Side-chain swaps in a nanobody against a bacterial DUF302 protein

The target is a bacterial DUF302 domain-containing protein, possibly just one domain of it. The site is mostly helical, taking in Asp104, the stretch from Ala114 to Ser126, and a patch around Phe30 and Lys67.

Target sequence: MNAEVFLAETQKSIPRFIKDLGKAMAMQGFMIHNEDRMEMVHHFGHHGVDLADGFDLHMVQVCAPKKSAQSLMKNLERAVLLPRYIVVFSKDGKTQVRMLQISDALVAQLVDDAEFPAQHVAVCESLVLAIKEAL

Starting nanobody: QVQLQESGGGLVQAGGSLRLSCAASGTIVSEHTMGWYRQAPGKQREWVAGITSSGSTNYADFVKGRFTISRDNAKNTVFLQMNSLKPEDTAVYYCNRIAPYGDDTDDPWGKGTQVTVSS

Structure prediction before any mutation:
């Protein structure tokens, strides 16, 4: 399959994991874009949706503004596939971490660009290392 | 500190072959997407080929079909097999980790290895 989901878990609380993730990401030049808006309970509540007790989904939006801008100046079609989210939630007493991973082969099918597929995978590799450091 | 040492360049006639090597320290090449780049006199450094951590490979259009990137994880080394060389392939060749979102890596570049293709 040309796409898969990276799966990890940790005993850390979600707030502690996200704090450590932010530090690990910063060492690789990434930052969390949506620090005050990553908690989906607040997002859905703002739109009037009542959620079950214990709903704790966090959508961590990843950005690297300077490098992303440089890449997009080469080809705006790349924008559809910039890595954007690390998904964090509780399950079975543990913090769960998920991230969509798209292969370089699939990137090449979706974006007409010879260089971007390897760069896209390099972003995913860096984020996996940051996640592992934070677990 | 990441350190990269390129070797294997030289003078070769058009149509010939060379195999470049890139020995790395301070990083594990199998954990990163590694790339080869080249720079001809008076031109900007340009990407040539990449190999992902899973071993998948990608090539610039101007070398596709002629060059093959590979690696030996035990030696922490990346290779570029260059076949059917043309005079326009003349350049200094460099390896590095492919930086997320482009060519601006924070890692230092090695000295490179000169490839000269005569007509």

Numbering is sequential along each chain, with no antibody scheme. All structures and effects on binding here are computed, not measured. Each trial is compared with the reference, the best design up to that point.

The first trial puts alanine in place of Ser56, a CDR2 residue that hydrogen-bonds to target Asp104. Predicted affinity is lower. The variant has no reliable placement on the target, so the cause is uncertain, though alanine cannot make that bond.

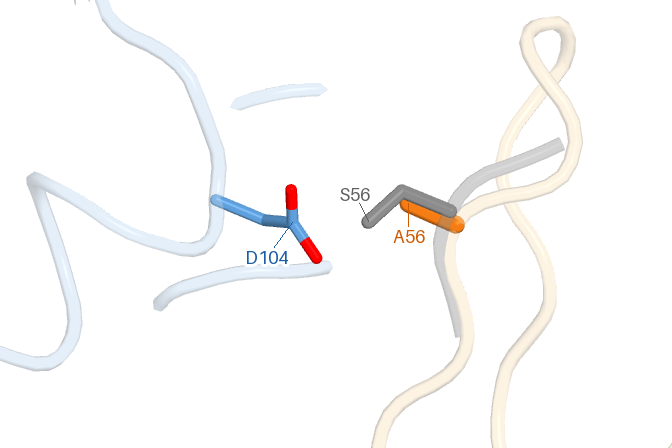
Alanine in place of Ser56 near target Asp104, with the old side chain gray, the new one orange and target residues blue. Dashes in these pictures mark polar contacts in a single prediction; the description keeps to bonds found in a majority of the models.

Next come valine in place of Thr33, glycine in place of Ser56 and histidine in place of Asn58. Thr33, in CDR1, rests against target Ala118 and Ala122 and hydrogen-bonds to Glu125; the other two, in CDR2, hydrogen-bond to target Asp104. The set is computed to be favorable and becomes the reference. Val33 gives up bonding to Glu125 but adds target Val121, while His58 keeps the Asp104 bond and reaches target Pro117. Gly56 only grazes Asp104, so the serine's bond is evidently dispensable here. Better nonpolar packing may explain the gain, though no single swap can be credited.

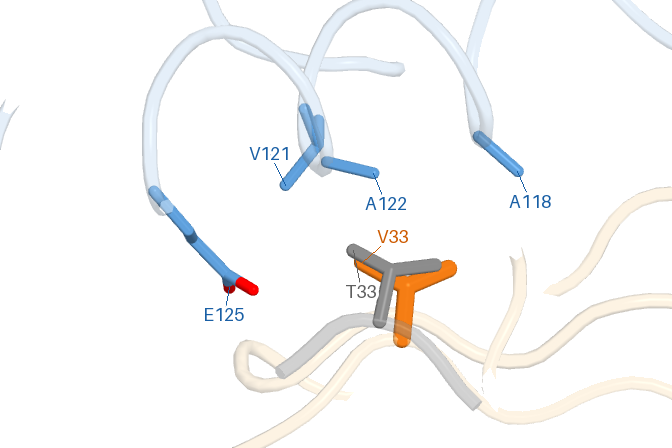
Valine in place of Thr33, with target Ala118, Val121, Ala122 and Glu125.

In CDR3, the next trial puts glutamate in place of Pro100, which lies against target Ala122 and Val123. It comes out behind in the prediction. Glu100 loses that packing and merely brushes target Lys67 and Gln119. A flexible, charged side chain is probably a poor substitute for a compact ring on this nonpolar patch.

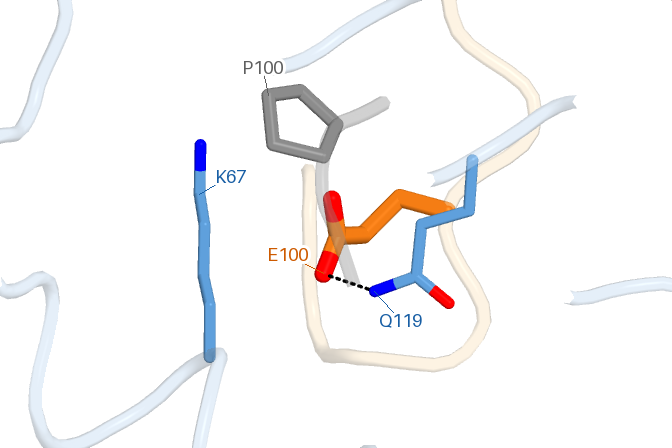
Glutamate in place of Pro100 near target Lys67 and Gln119, with the old binder laid onto the new pose.

The following trial has arginine in place of Thr52, tyrosine in place of Ile98 and valine in place of Gly102. Thr52, in CDR2, contacts target Ala118 and Val121 and now hydrogen-bonds to Asp104. In CDR3, Ile98 meets target Ala118 and Gln119, and Gly102 skims Gln119. Predicted affinity is much lower, and no dependable pose emerges. All three side chains grow, so crowding is plausible, but the blame cannot be assigned.

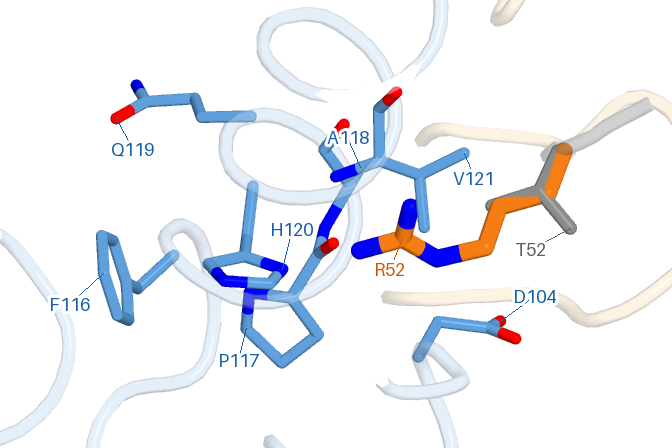
Arginine in place of Thr52, laid onto the earlier pose beside target Asp104 and Phe116 through Val121.

Another trial pairs arginine in place of Ser54 with glutamate in place of Asp103. Ser54, in CDR2, lightly touches target Asp104. Asp103, in CDR3, forms a salt bridge with target Lys74 but sits near the like-charged Glu115. The pair comes out ahead in the prediction and is carried forward. Arg54 forms a salt bridge with target Glu4, and Glu103 forms one with target Lys67, clear of Glu115. Better charge matching is the likely reason, and it comes despite binder Thr52 losing its hydrogen bond.

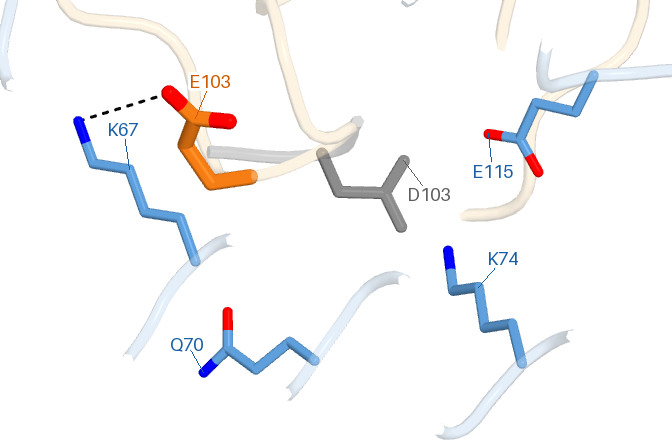
Glutamate in place of Asp103, with target Lys67, Gln70, Lys74 and Glu115.

Then come tyrosine in place of Glu31, isoleucine in place of Tyr101 and aspartate in place of Glu103. Glu31, in CDR1, grazes target Glu125, and Glu103 pairs with target Lys67. Tyr101, in CDR3, spreads across target Phe30, Ala64, Lys67, Ser68 and Val123. The combination is computed to be strongly unfavorable. Tyr31 stays peripheral, Ile101 retains only Phe30 and Lys67, and Asp103 returns to target Lys74 and the nearby Glu115. Binder Ile98 also slips off target Ala118. Losing the broad aromatic ring probably contributes, as may the renewed repulsion.

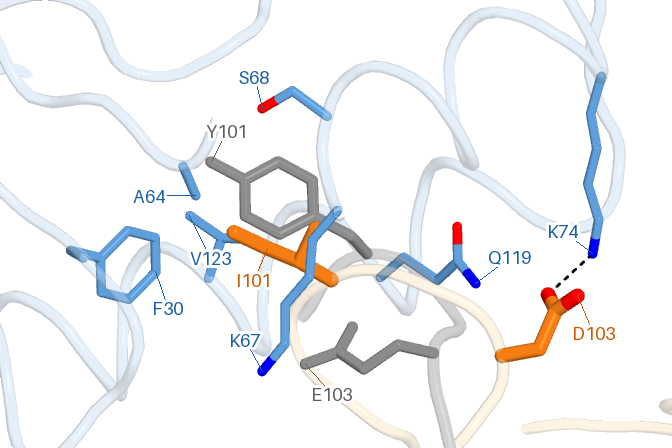
Isoleucine in place of Tyr101 and aspartate in place of Glu103, with target residues including Phe30, Lys67, Lys74 and Val123.

A single swap follows, alanine in place of Ile98, which sits against target Ala118 and Gln119. It comes out far behind in the prediction. Ala98 makes only glancing contact with target Ala122, and binder Pro100 loses its packing there. Isoleucine's bulk seems both to fill space against the helix and to help seat the loop.

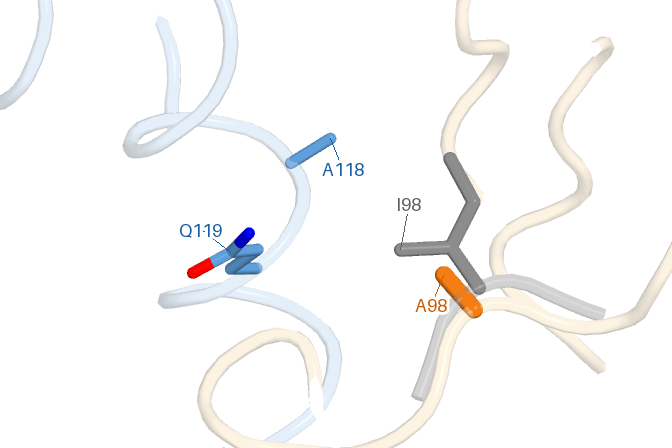
Alanine in place of Ile98, with target Ala118 and Gln119.

The next trial combines valine in place of Thr52, arginine in place of Tyr59 and lysine in place of Pro100. Thr52 touches target Asp104, Ala118 and Val121, Tyr59 in CDR2 skims target Ala114, and Pro100 meets target Phe30, Ala122 and Val123. Predicted affinity is far lower. Val52 and Arg59 keep their predecessors' contacts, but Lys100 loses Ala122 and brings its positive charge near target Lys67. Binder Ile98 and Tyr101 lose packing too. Position 100 is the likeliest culprit, since glutamate there was also unfavorable.

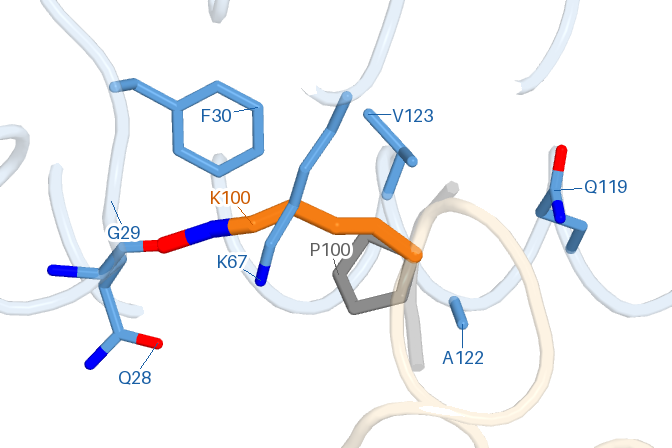
Lysine in place of Pro100, with target residues including Phe30, Lys67, Ala122 and Val123.

Two starting residues then return, asparagine in place of His58 and aspartate in place of Glu103. His58 bonds to target Asp104 and leans on Pro117, while Glu103 pairs with target Lys67. The prediction puts this variant far behind, without a trustworthy pose. Both positions were changed in earlier gains, so either reversal could be responsible.

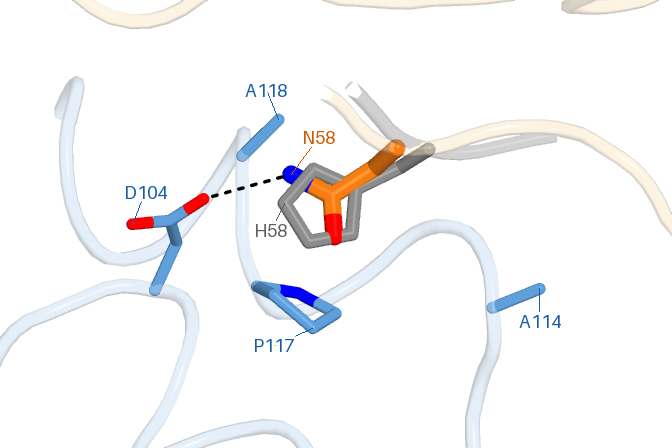
Asparagine in place of His58, with target Asp104, Ala114, Pro117 and Ala118.

Leucine in place of Gly102 alters a residue that only brushes target Gln119. The swap is computed to be very unfavorable. Leu102 finds no lasting contact, and binder Ile98 loses target Ala118. Glycine permits backbone angles that other residues resist, so it may be shaping CDR3, which would also fit the result for the set containing Val102.

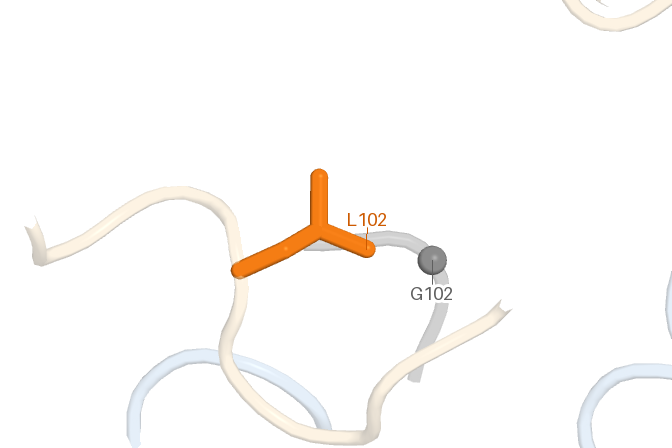
Leucine in place of Gly102, with the old binder laid onto the new pose and no target residue close enough to draw.

Next are isoleucine in place of Val29, phenylalanine in place of Tyr101 and aspartate in place of Glu103. Val29, in CDR1, has no stable contact, Tyr101 covers the patch around target Phe30, and Glu103 pairs with target Lys67. Predicted affinity is lower. Ile29 stays out of contact, Phe101 keeps the tyrosine's partners and adds target Ser71, and Asp103 only grazes target Gln70. With the ring's packing intact, the missing salt bridge or hydroxyl may account for the loss.

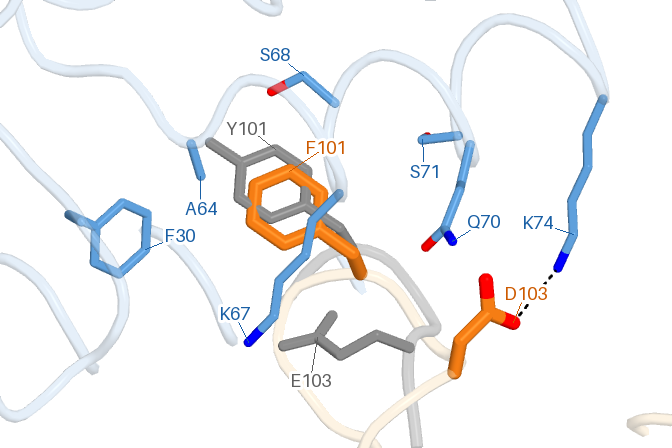
Phenylalanine in place of Tyr101 and aspartate in place of Glu103, with target residues including Phe30, Lys67, Gln70 and Ser71.

A related trial has isoleucine in place of Val33 and phenylalanine in place of both Tyr101 and Glu103. Val33 nestles against target Ala118, Val121 and Ala122, while the other two share target Lys67. The set is computed to be strongly unfavorable and cannot be placed with confidence. Extra bulk at 33 or the lost charge at 103 could matter, but there are no contacts to settle it.

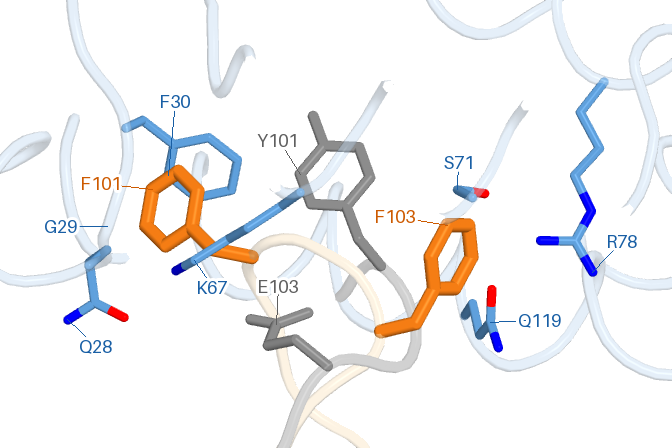
Phenylalanine in place of Tyr101 and Glu103, laid onto the earlier pose near target residues including Phe30, Lys67 and Arg78.

In CDR2, the next trial puts valine in place of Thr52, threonine in place of Ser53 and leucine in place of Tyr59. Thr52 contacts target Asp104, Ala118 and Val121, Ser53 hydrogen-bonds to target Glu125, and Tyr59 skims target Ala114. This comes out ahead in the prediction and becomes the reference. Val52 keeps the same neighbors, Thr53 adds packing against Glu125 while retaining the bond, and Leu59 remains marginal. Small nonpolar additions probably improve the fit. The result also suggests Val52 was not the main problem when it accompanied Lys100.

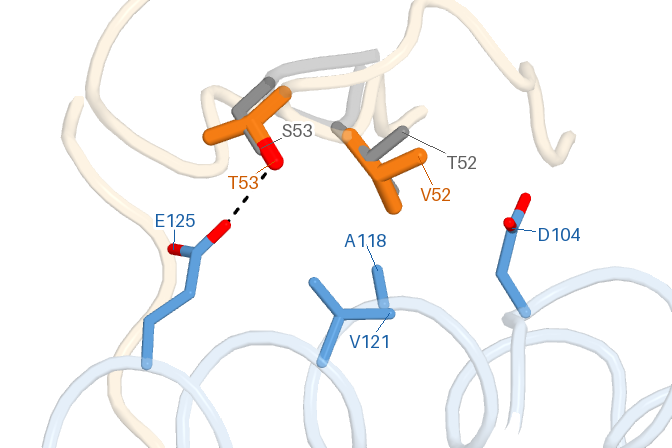
Valine in place of Thr52 and threonine in place of Ser53, with target Asp104, Ala118, Val121 and Glu125.

Lysine in place of His32 changes a CDR1 residue in slight contact with target Glu125. Predicted affinity is higher, and the swap is kept. Lys32 makes no persistent contact, so the contacts do not explain the gain. Longer-range attraction to this acidic part of the target is one possibility.

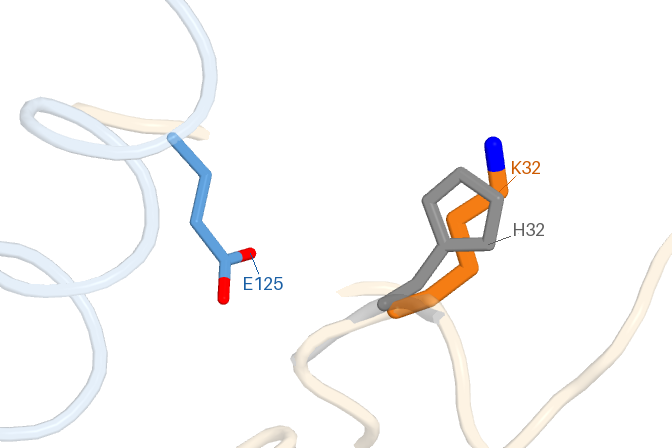
Lysine in place of His32, with target Glu125.

Then comes tyrosine in place of His58, which bonds to target Asp104 and rests against Pro117. It comes out behind in the prediction. Yet Tyr58 keeps those contacts and adds a bond to the backbone of target Asp104, while binder Pro100 and Tyr101 gain packing. Nothing here explains the loss, a reminder that more contacts need not mean higher predicted affinity.

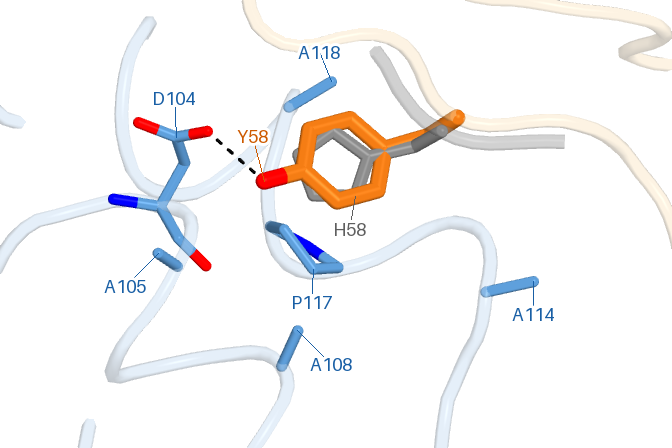
Tyrosine in place of His58, with target residues including Asp104, Ala108 and Pro117.

A further trial has arginine in place of Gly56, valine in place of Tyr101 and threonine in place of Glu103. Gly56 grazes target Asp104, Tyr101 covers the patch around target Phe30, and Glu103 has no stable contact in the current reference. Predicted affinity is much lower. Arg56 gains a salt bridge with target Asp104, but Val101 loses target Phe30 and Ala64 while picking up Gln119. Thr103 only brushes target Gln28 and Lys67, and binder Ile98 leaves target Ala118. As with isoleucine at 101, losing the ring plausibly disturbs CDR3.

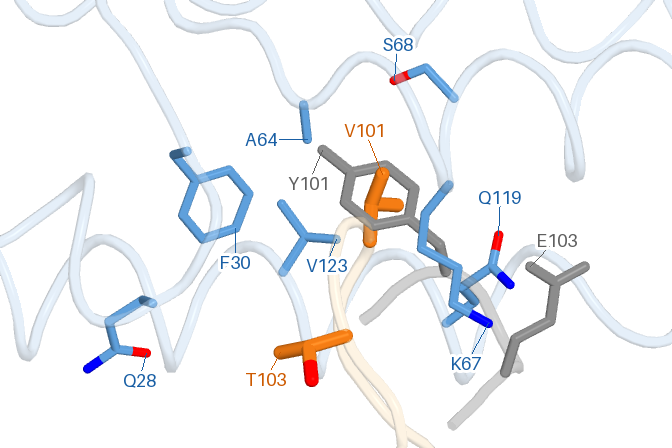
Valine in place of Tyr101 and threonine in place of Glu103, with target residues including Phe30, Ala64, Lys67 and Val123.

The best design overall is the reference that gained Lys32, which also carries Val33, Val52, Thr53, Arg54, Gly56, His58, Leu59 and Glu103. It comes out far ahead of the start in the prediction, with a moderately confident interface.

Final nanobody: QVQLQESGGGLVQAGGSLRLSCAASGTIVSEKVMGWYRQAPGKQREWVAGIVTRGGTHLADFVKGRFTISRDNAKNTVFLQMNSLKPEDTAVYYCNRIAPYGEDTDDPWGKGTQVTVSS

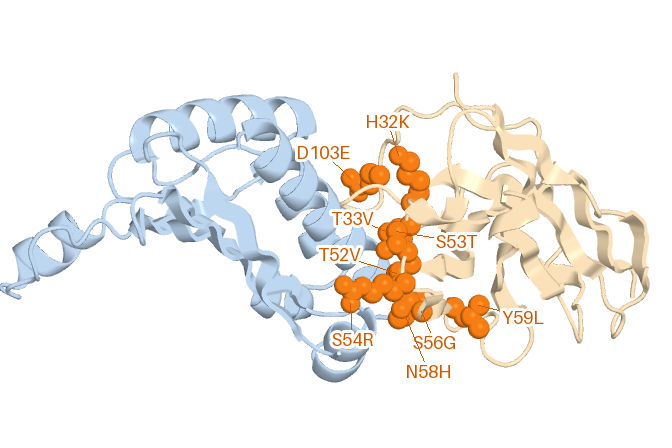
The final complex, with the target pale blue, the binder pale orange and side chains that differ from the start as orange spheres.

The predictions favor compact nonpolar side chains against the target's Ala118 to Val123 stretch, supplied by binder Val33, Val52, Ile98 and Pro100. They also favor an aromatic ring at binder 101, preferably tyrosine, across target Phe30, Ala64 and Lys67. Framework Trp47 lies against target Ala114 and Glu115 but was never varied.

Around that core, the preferred design meets the target's acids with polar partners: His58 for Asp104, Thr53 for Glu125 and Arg54 for Glu4. Binder Lys32 is favored without a direct contact, and every set replacing binder Glu103 fell behind, although its salt bridge does not persist. Many of these choices were tested only in groups. On the binder, the predictions argue against shrinking Ile98, putting either charge at 100, replacing the ring at 101 with a branched side chain, or adding bulk at Gly102.